# Mutating a nanobody against a type III secretion chaperone

The target was a type III secretion system chaperone from Desulfovibrionaceae.

Target sequence: MELTALFEELGTSMGIDRLTFDADGQCSLLFDGEHEVTFLHNQEDHALIMYCELGKLSAQADDICRELMQASLLGAETGGAALSVDSRLDVIVLWKRHDESFDSLPFLEQALNAFLTQAIQWKARLGPKNASRSEEKPIDSNLLNNFDMFV

Starting nanobody, numbered sequentially rather than by an antibody scheme: EVQLVESGGGLVQPGGSLTLSCAASGFTISDAPMAWYRQAPGKKRELVAGISSDDQTLYMDSVKGRFTISRDNAKNSVYLQMNSLRAEDTAVYYCATLKPLSSPKFTGNADLILWGQGTLVTVSS

Backbone model:
């Protein structure tokens, strides 16, 4: 099934008239006020990428990079996703590319649930010892978590 | 269609003022948390100010006392009054909200992050 149609179905199942990709091919969902999953749709490749920032790269980057590379080996510790460093922002990311169309909405939902589970587990594994302290404490730079506190 | 549209950006001298507007359509902001973010070139998008559904406000430290976020439910709009502008305030400013989703297939809560297109603020001497 075509990805645009699948996202419209996903939106409908979640109580939105239309869930669509923006002009840059992106759509973002926030789970439990903590886990932002970004979908990147490349229309030329017919590919969907699921992307989640896991934390800041710490001062001990050499040790962490080796661990991330080993954990990504054959997808065994990542559920088939990849761990990477985005050096522009010094962040650790989890991402997974889907080159094939999903047969139906349940397959997309299963892939998203699997990806989200891995992202949550890896955030916990990377923990405070691997996350850089935000200079914005007590002002958390992610107001989206604060949105959940006010609901 | 649900959308946010920012306006009011422009070029201003240091010490000057601007008012940014964010108009919402397709949903009512009275029940929604609203926020302003900004992104300077080569930097991560950062929270500037937020206002909860019950009008509690939050500001990043570098803008406290200079910026004021406000809500006008009758116009379905949120504003950012920016005073005493500095060169480091130069960025694209984005309005954002969370649209709650009904999600029986996912445990916990899910929200759509809705962003506007952004409006450029340039502060130059």
């Amino acid at each position: 099934m075509e990805l645009t149609a699948l996202f419209e179905e996903l939106g409908t199942s979640m109580g939105i008239d239309r869930l669509t990709f923006d002009a840059d091919g992106q759509c973002s969902l926030l789970f439990d006020g903590e886990h932002e999953v970004t979908f990147l749709h490349n229309q030329e490749d017919h590919a969907l990428i699921m992307y989640c920032e896991l934390g800041k790269l710490s001062a001990q980057a050499d040790d962490i990079c080796r661990e991330l590379m080993q954990a990504s080996l054959l997808g065994a510790e990542t559920g088939g996703a990849a761990l990477s460093v985005d050096s522009r922002l010094d962040v650790i990311v989890l991402w997974k590319r889907h080159d094939e169309s999903f047969d139906s909405l349940p397959f997309l939902e299963q892939a998203l649930n699997a990806f989200l589970t891995q992202a949550i587990q890896w955030k916990a594994r990377l923990g405070p010892k691997n996350a850089s302290r935000s200079e914005e404490k007590p002002i958390d730079s992610n107001l989206l978590n604060n949105f959940d506190m006010f609901v | 269609e649900v959308q946010l549209v920012e306006s009011g950006g422009g070029l201003v001298q240091p010490g000057g003022s601007l008012t940014l507007s964010c108009a919402a359509s397709g949903f009512t902001i009275s029940d929604a948390p609203m926020a302003w973010y900004r992104q300077a070139p080569g930097k991560k998008r950062e929270l500037v100010a937020g206002i909860s559904s019950d009008d509690q406000t939050l500001y990043m430290d570098s803008v406290k006392g200079r910026f004021t976020i406000s809500r006008d439910n009758a116009k379905n709009s949120v504003y950012l009054q920016m005073n005493s502008l500095r060169a480091e305030d130069t960025a694209v400013y984005y309005c954002a909200t969370l649209k709650p989703l009904s999600s029986p297939k996912f445990t916990g809560n899910a929200d759509l992050i809705l962003w506007g297109q952004g409006t450029l603020v340039t502060v130059s001497s």

All structures and outcomes below come from computational prediction, and none was confirmed by experiment.

## Step 1: S102N+A110V

Both mutations lay in CDR3, the nanobody's third binding loop. Ser102 formed a backbone hydrogen bond with the target's Met14, and Ala110 rested against the target's Phe31. The double mutant came out ahead in the prediction and became the template, the design on which further mutations were made.

Asn102 kept the hydrogen bond and added packing against Met14, while Val110 reached target Leu29 as well as Phe31. Valine's extra methyl groups plausibly filled this hydrophobic patch better, although neither mutation was tested alone. Elsewhere, the nanobody's Glu1 gained a salt bridge to target Arg18, and its Val2 met target Ile16. Against these gains, its Lys105 lost a salt bridge to target Glu109, and its Lys44 approached the like-charged target Lys56.

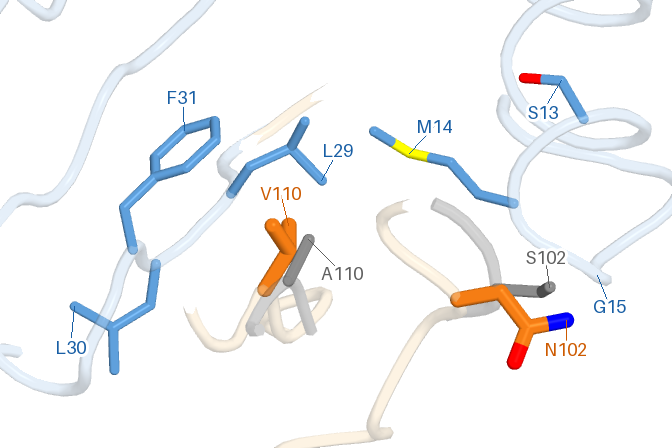
S102N and A110V, with old side chains in gray, new ones in orange, and target residues including Met14, Leu29 and Phe31 in blue. Each close-up shows one of several predicted models, with close polar atoms joined by dashes; the text counts only contacts that most of the models share.

## Step 2: I113V

Ile113 in CDR3 made a backbone hydrogen bond with target Ser28 and lay against Ser28, Leu30 and Glu36, all on the target's strands. Shortening it to valine left computed binding about level, and the template was retained.

Val113 kept its hold on Ser28 but no longer reached Leu30 or Glu36. Valine shares isoleucine's β-branched shape and preference for strands, which may explain why it served as well.

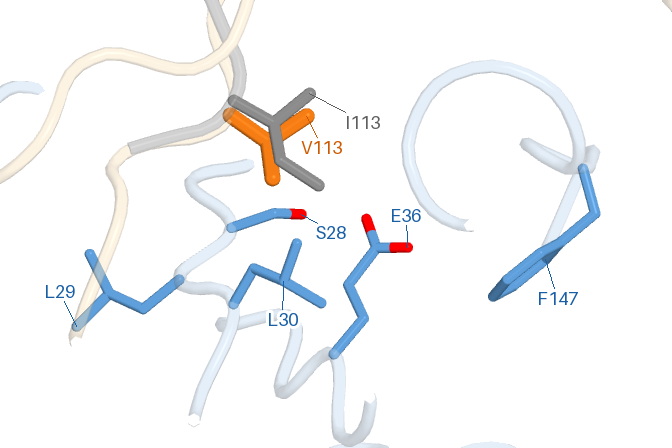
I113V beside target Ser28, Leu30 and Glu36.

## Step 3: G50Q+I113T

Gly50 in CDR2 had no consistent contact with the target, whereas Ile113 sat against target Ser28, Leu30 and Glu36. This pair ranked far lower and was discarded.

The variant could not be placed reliably on the target, so its contacts are unknown. Glutamine might have crowded the nanobody's own structure where glycine needed no room, or threonine's hydroxyl might have suited the surface around Leu30 poorly. This step could not separate those possibilities.

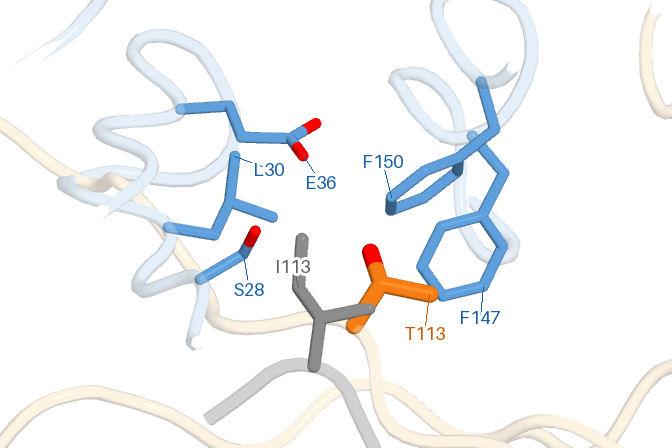
I113T laid onto the template's pose, near target Ser28, Leu30 and Glu36.

## Step 4: L98P+K105E

Within CDR3, Leu98 touched target Leu30, Leu144 and Phe147. Lys105 leaned on target Glu109 and hydrogen-bonded through its backbone to target Asn113. Computed binding went down sharply, and neither mutation was kept.

Again, no trustworthy arrangement of the complex emerged. Proline restricts the backbone and could have distorted the loop, while glutamate at 105 could have been repelled by Glu109. Either or both may have contributed.

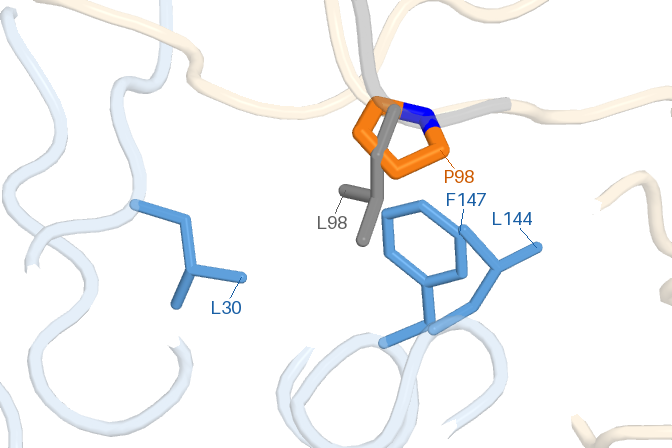
L98P superimposed on the template's pose, with target Leu30, Leu144 and Phe147.

## Step 5: P33A

Pro33 in CDR1 only grazed target Leu144. Replacing it with alanine made the modelled interaction stronger, and P33A joined S102N+A110V in the template.

Ala33 itself made only a glancing contact, now with target Phe147. The gains appeared at the nanobody's N-terminus: Glu1 formed a backbone hydrogen bond to target Asp17, and Val2 settled against Asp17 and paired with the backbone of target Arg18. Meanwhile, nanobody Lys44 and Leu112 lost contact with target Leu89 and Leu29, respectively. The benefit was probably indirect, perhaps because removing a rigid proline let CDR1 and its surroundings adjust.

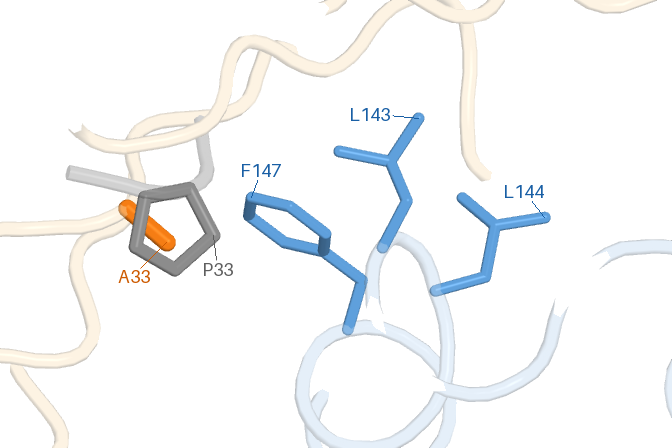
P33A near target Leu143, Leu144 and Phe147.

## Step 6: I113V

This mutation was repeated on the new template, where Ile113 still contacted target Ser28, Leu30 and Glu36. The variant ranked about the same and was not adopted.

This time Val113 preserved all of those contacts, including the backbone hydrogen bond. The nanobody's Glu1 lost its bond to target Asp17, and Val2 lost its packing against target Ile16 and Asp17. These N-terminal contacts therefore seemed dispensable, a reason for caution in using them to explain step 5.

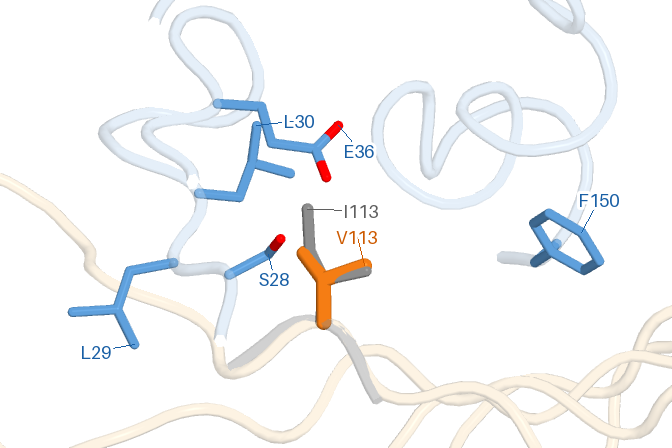
I113V with target Ser28, Leu30, Glu36 and Phe150.

## Step 7: L58E

Leu58 in CDR2 had no stable partner on the target. With glutamate there, predicted affinity was essentially unchanged, and the template stood.

The pose shifted, and Glu58 brushed target Leu144. Such a marginal contact probably left the new charge exposed to water, where it would cost little and contribute little.

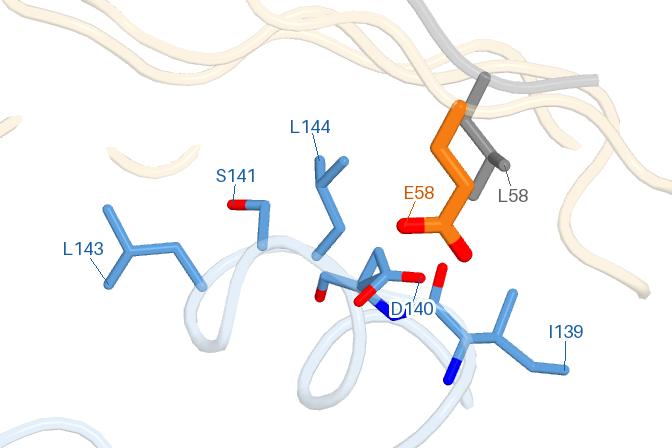
L58E near target Ile139, Leu143 and Leu144.

## Step 8: Q56E+I113Y

Gln56 in CDR2 made no lasting target contact, while Ile113 lay across target Ser28, Leu30 and Glu36. The combination came out behind in the prediction and was dropped.

Glu56 found no partner either. Tyr113 retained the backbone bond to Ser28 and the contact with Glu36, but lost the packing against Ser28 and Leu30. A poorly fitting ring was the likelier cause, although an effect of the added charge could not be excluded.

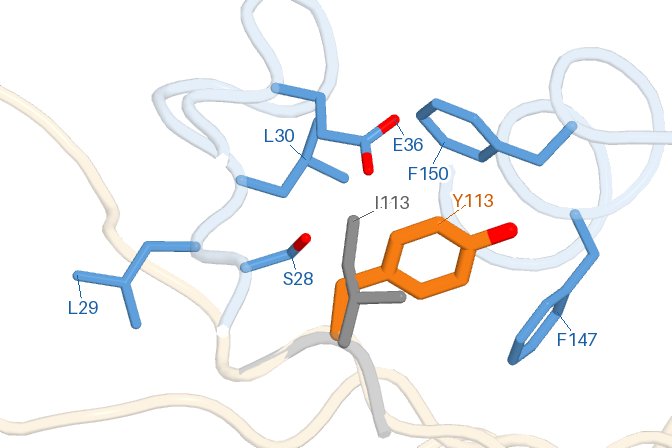
I113Y beside target Ser28, Leu30, Glu36 and Phe147.

## Step 9: I113F

Here Ile113, with its contacts to target Ser28, Leu30 and Glu36, was the only residue changed. Phenylalanine was expected to reduce affinity, so isoleucine stayed.

Like tyrosine, Phe113 kept the backbone bond and touched Glu36 while giving up the packing against Ser28 and Leu30. A new contact with target Phe147 did not compensate. Since valine had lost Leu30 without penalty in step 2, that loss alone was an unlikely explanation. More plausibly, the site favored a compact, β-branched side chain that could sit close to Ser28.

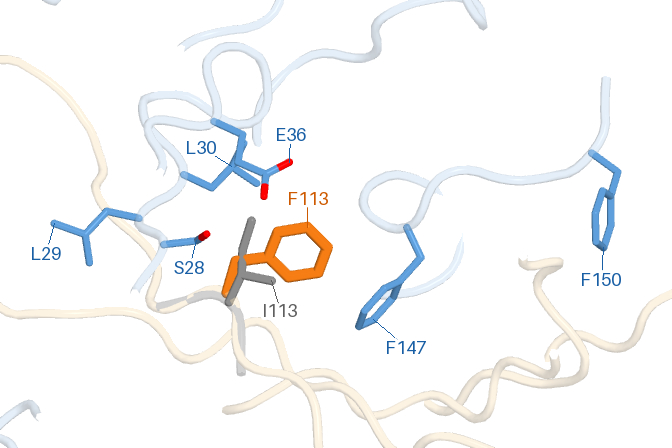
I113F among target Ser28, Leu30, Glu36 and Phe147.

## Step 10: N109R

Asn109 in CDR3 used its backbone to hydrogen-bond with target Asp32. The arginine variant ranked level with the template and was not carried forward.

Arg109 made the same bonds, and nanobody Leu98 gained a contact with target Leu143. No salt bridge to Asp32 appeared, despite the opposite charges. Because the interaction ran through the main chain, the identity of the side chain probably mattered little.

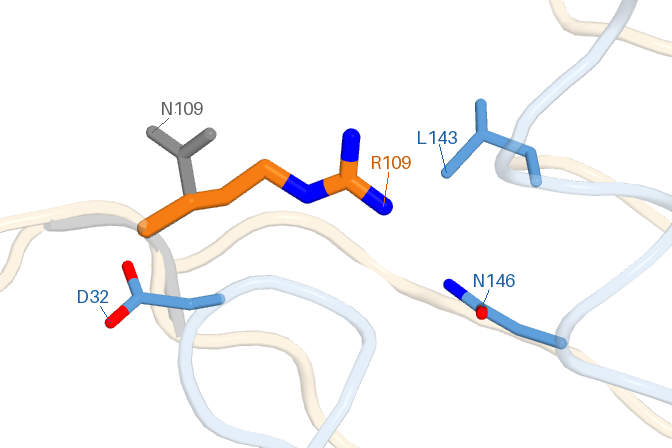
N109R with target Asp32, Leu143 and Asn146.

## Step 11: L58N

Leu58, which did not consistently reach the target from CDR2, became asparagine. Computed binding held steady, and the template kept its leucine.

Asn58 did not engage the target either. Together with step 7, this suggested that position 58 lay outside the working interface.

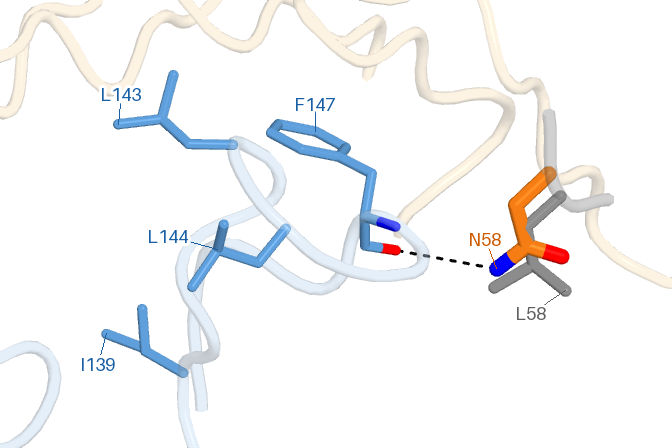
L58N shown with target Ile139, Leu143, Leu144 and Phe147.

## Step 12: S52D+L58F

Neither Ser52 nor Leu58, both in CDR2, had a regular contact with the target. The modelled interaction was about as strong after the double mutation, which was set aside.

Asp52 and Phe58 also remained unengaged. Even a large hydrophobic ring apparently gained nothing here, presumably because it was not buried against the target.

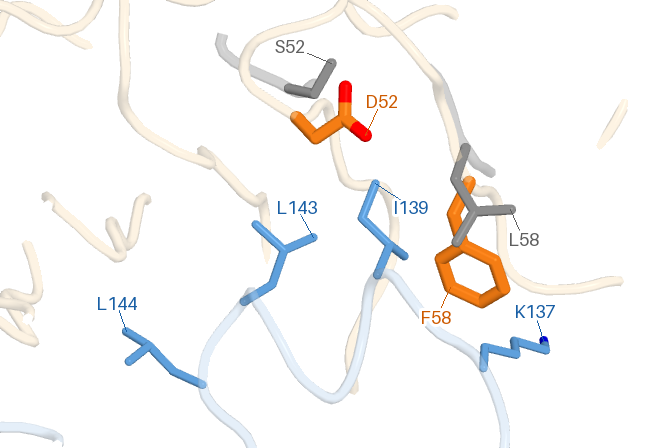
S52D and L58F with target Lys137, Ile139, Leu143 and Leu144.

## Step 13: L58E+D111Y

Leu58 lacked a steady partner, whereas Asp111 in CDR3 paired its backbone with that of target Leu30. The prediction showed no real difference, leaving the template in place.

Glu58 stayed clear of the target. Tyr111 preserved the backbone bond and added packing against Leu30, but nanobody Tyr37 lost contact with target Phe147, as did Val110 with target Leu29. The gain and losses may have cancelled, or all may have been minor beside the intact backbone pairing.

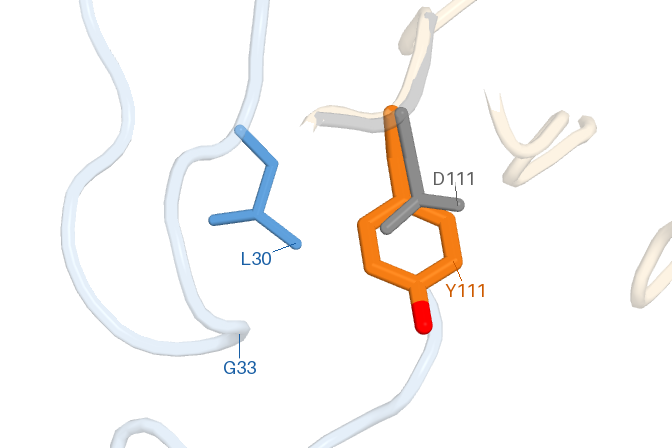
D111Y next to target Leu30 and Gly33.

## Step 14: T57K+N102Q

Thr57 in CDR2 had no persistent target contact. Asn102 lay against target Met14 and shared a backbone hydrogen bond with it. Expected affinity hardly moved, and neither mutation was retained.

Lys57 picked up no contact, and Gln102 reproduced asparagine's interactions. The site seemed to accommodate either length of amide side chain.

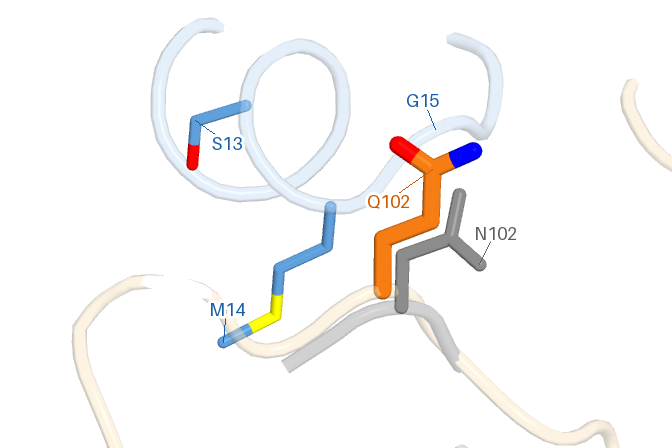
N102Q beside target Ser13, Met14 and Gly15.

## Step 15: T57L+L98E

Thr57 sat outside the interface, while Leu98 in this template rested on target Leu30. The variant finished roughly even in the prediction, so the template was unchanged.

Leu57 remained unengaged, but the pose shifted. Glu98 still touched Leu30, reached target Asn142 and Leu143, and hydrogen-bonded to the Leu143 backbone. Nanobody Ala35 traded target Phe147 for Leu143, Tyr37 bonded to the Leu143 backbone, and Leu47 met target Leu144. These contacts may have offset the cost of placing a charge near hydrophobic residues. Leucine thus appeared inessential at 98, suggesting that step 4 reflected proline itself, K105E or both.

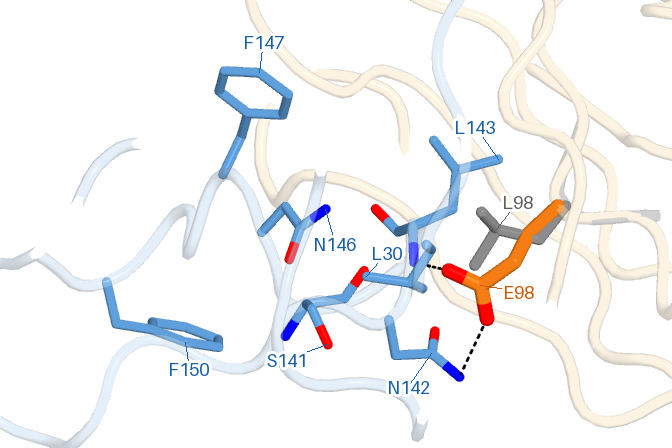
L98E among target Leu30, Asn142, Leu143 and Phe147.

## Step 16: T97F+N109S

In CDR3, Thr97 had no regular target partner, and Asn109 bonded through its backbone to target Asp32. The modelled interaction got weaker, and the pair was rejected.

Ser109 kept the bonds to Asp32, and Phe97 made no steady contact. The pose shifted, and the nanobody's N-terminus lost contacts with target Ile16 and Asp17. The same losses had been harmless in step 6, so the contacts did not explain the decline. The bulky Phe97 may have disturbed the base of CDR3, but it was never tested alone.

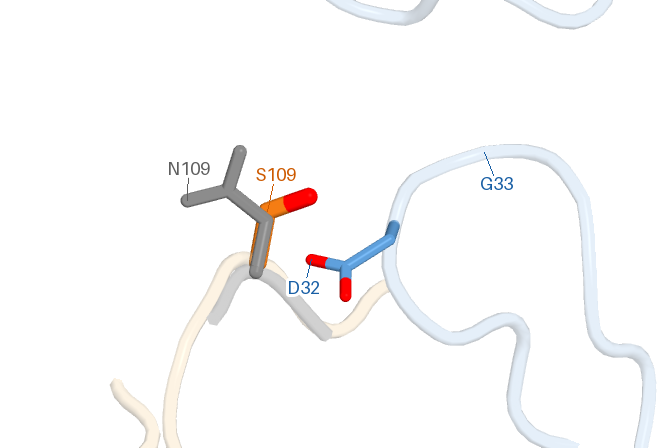
N109S next to target Asp32 and Gly33.

## The final design: P33A+S102N+A110V

The best design was the template established in step 5. It ranked far higher than the starting nanobody, and its interface was predicted with confidence.

Final sequence: EVQLVESGGGLVQPGGSLTLSCAASGFTISDAAMAWYRQAPGKKRELVAGISSDDQTLYMDSVKGRFTISRDNAKNSVYLQMNSLRAEDTAVYYCATLKPLNSPKFTGNVDLILWGQGTLVTVSS

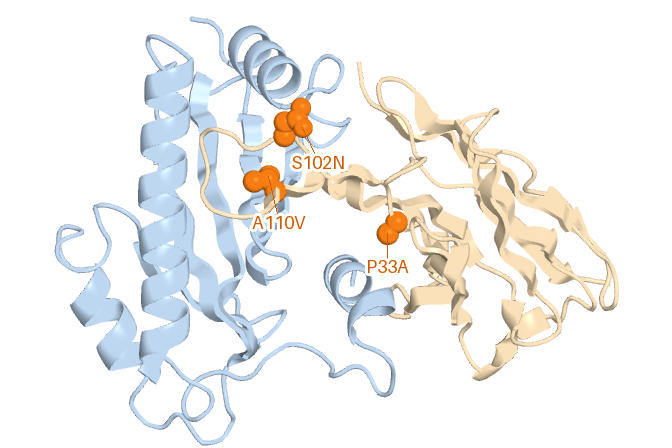
The final complex, with the target in pale blue, the nanobody in pale orange, and the side chains from P33A, S102N and A110V as orange spheres.

## What this target wants from a binder

The predictions favored a CDR3 that ran alongside the target's strand, with the backbones of nanobody residues 109, 111 and 113 bonded to target Asp32, Leu30 and Ser28. Positions 109 and 111 tolerated very different side chains, whereas 113 did best with a compact, branched, hydrophobic one, either isoleucine or valine.

Hydrophobic contacts surrounded this pairing. Nanobody Val110 covered target Leu29 and Phe31, Leu101 met Met14 and Ile16, Leu112 met Leu19, and Phe106 nestled among Met14, Phe31 and the helix bearing Glu109. Of these, Leu101, Leu112 and Phe106 were never varied, so their importance rests on the modelled contacts alone. The predictions favored valine at 110 together with an amide side chain at 102, and alanine over proline at 33. The nanobody's N-terminus and CDR1 extended the interface along target residues 16 to 20, while its Ala35 and Tyr37 met target Phe147.

Mutations at nanobody positions 52, 57 and 58 offered no predicted gain. The clearest thing to avoid was an aromatic ring at 113. The predictions also disfavored T97F+N109S and, much more strongly, G50Q+I113T and L98P+K105E, although the responsible member of each pair remained unresolved.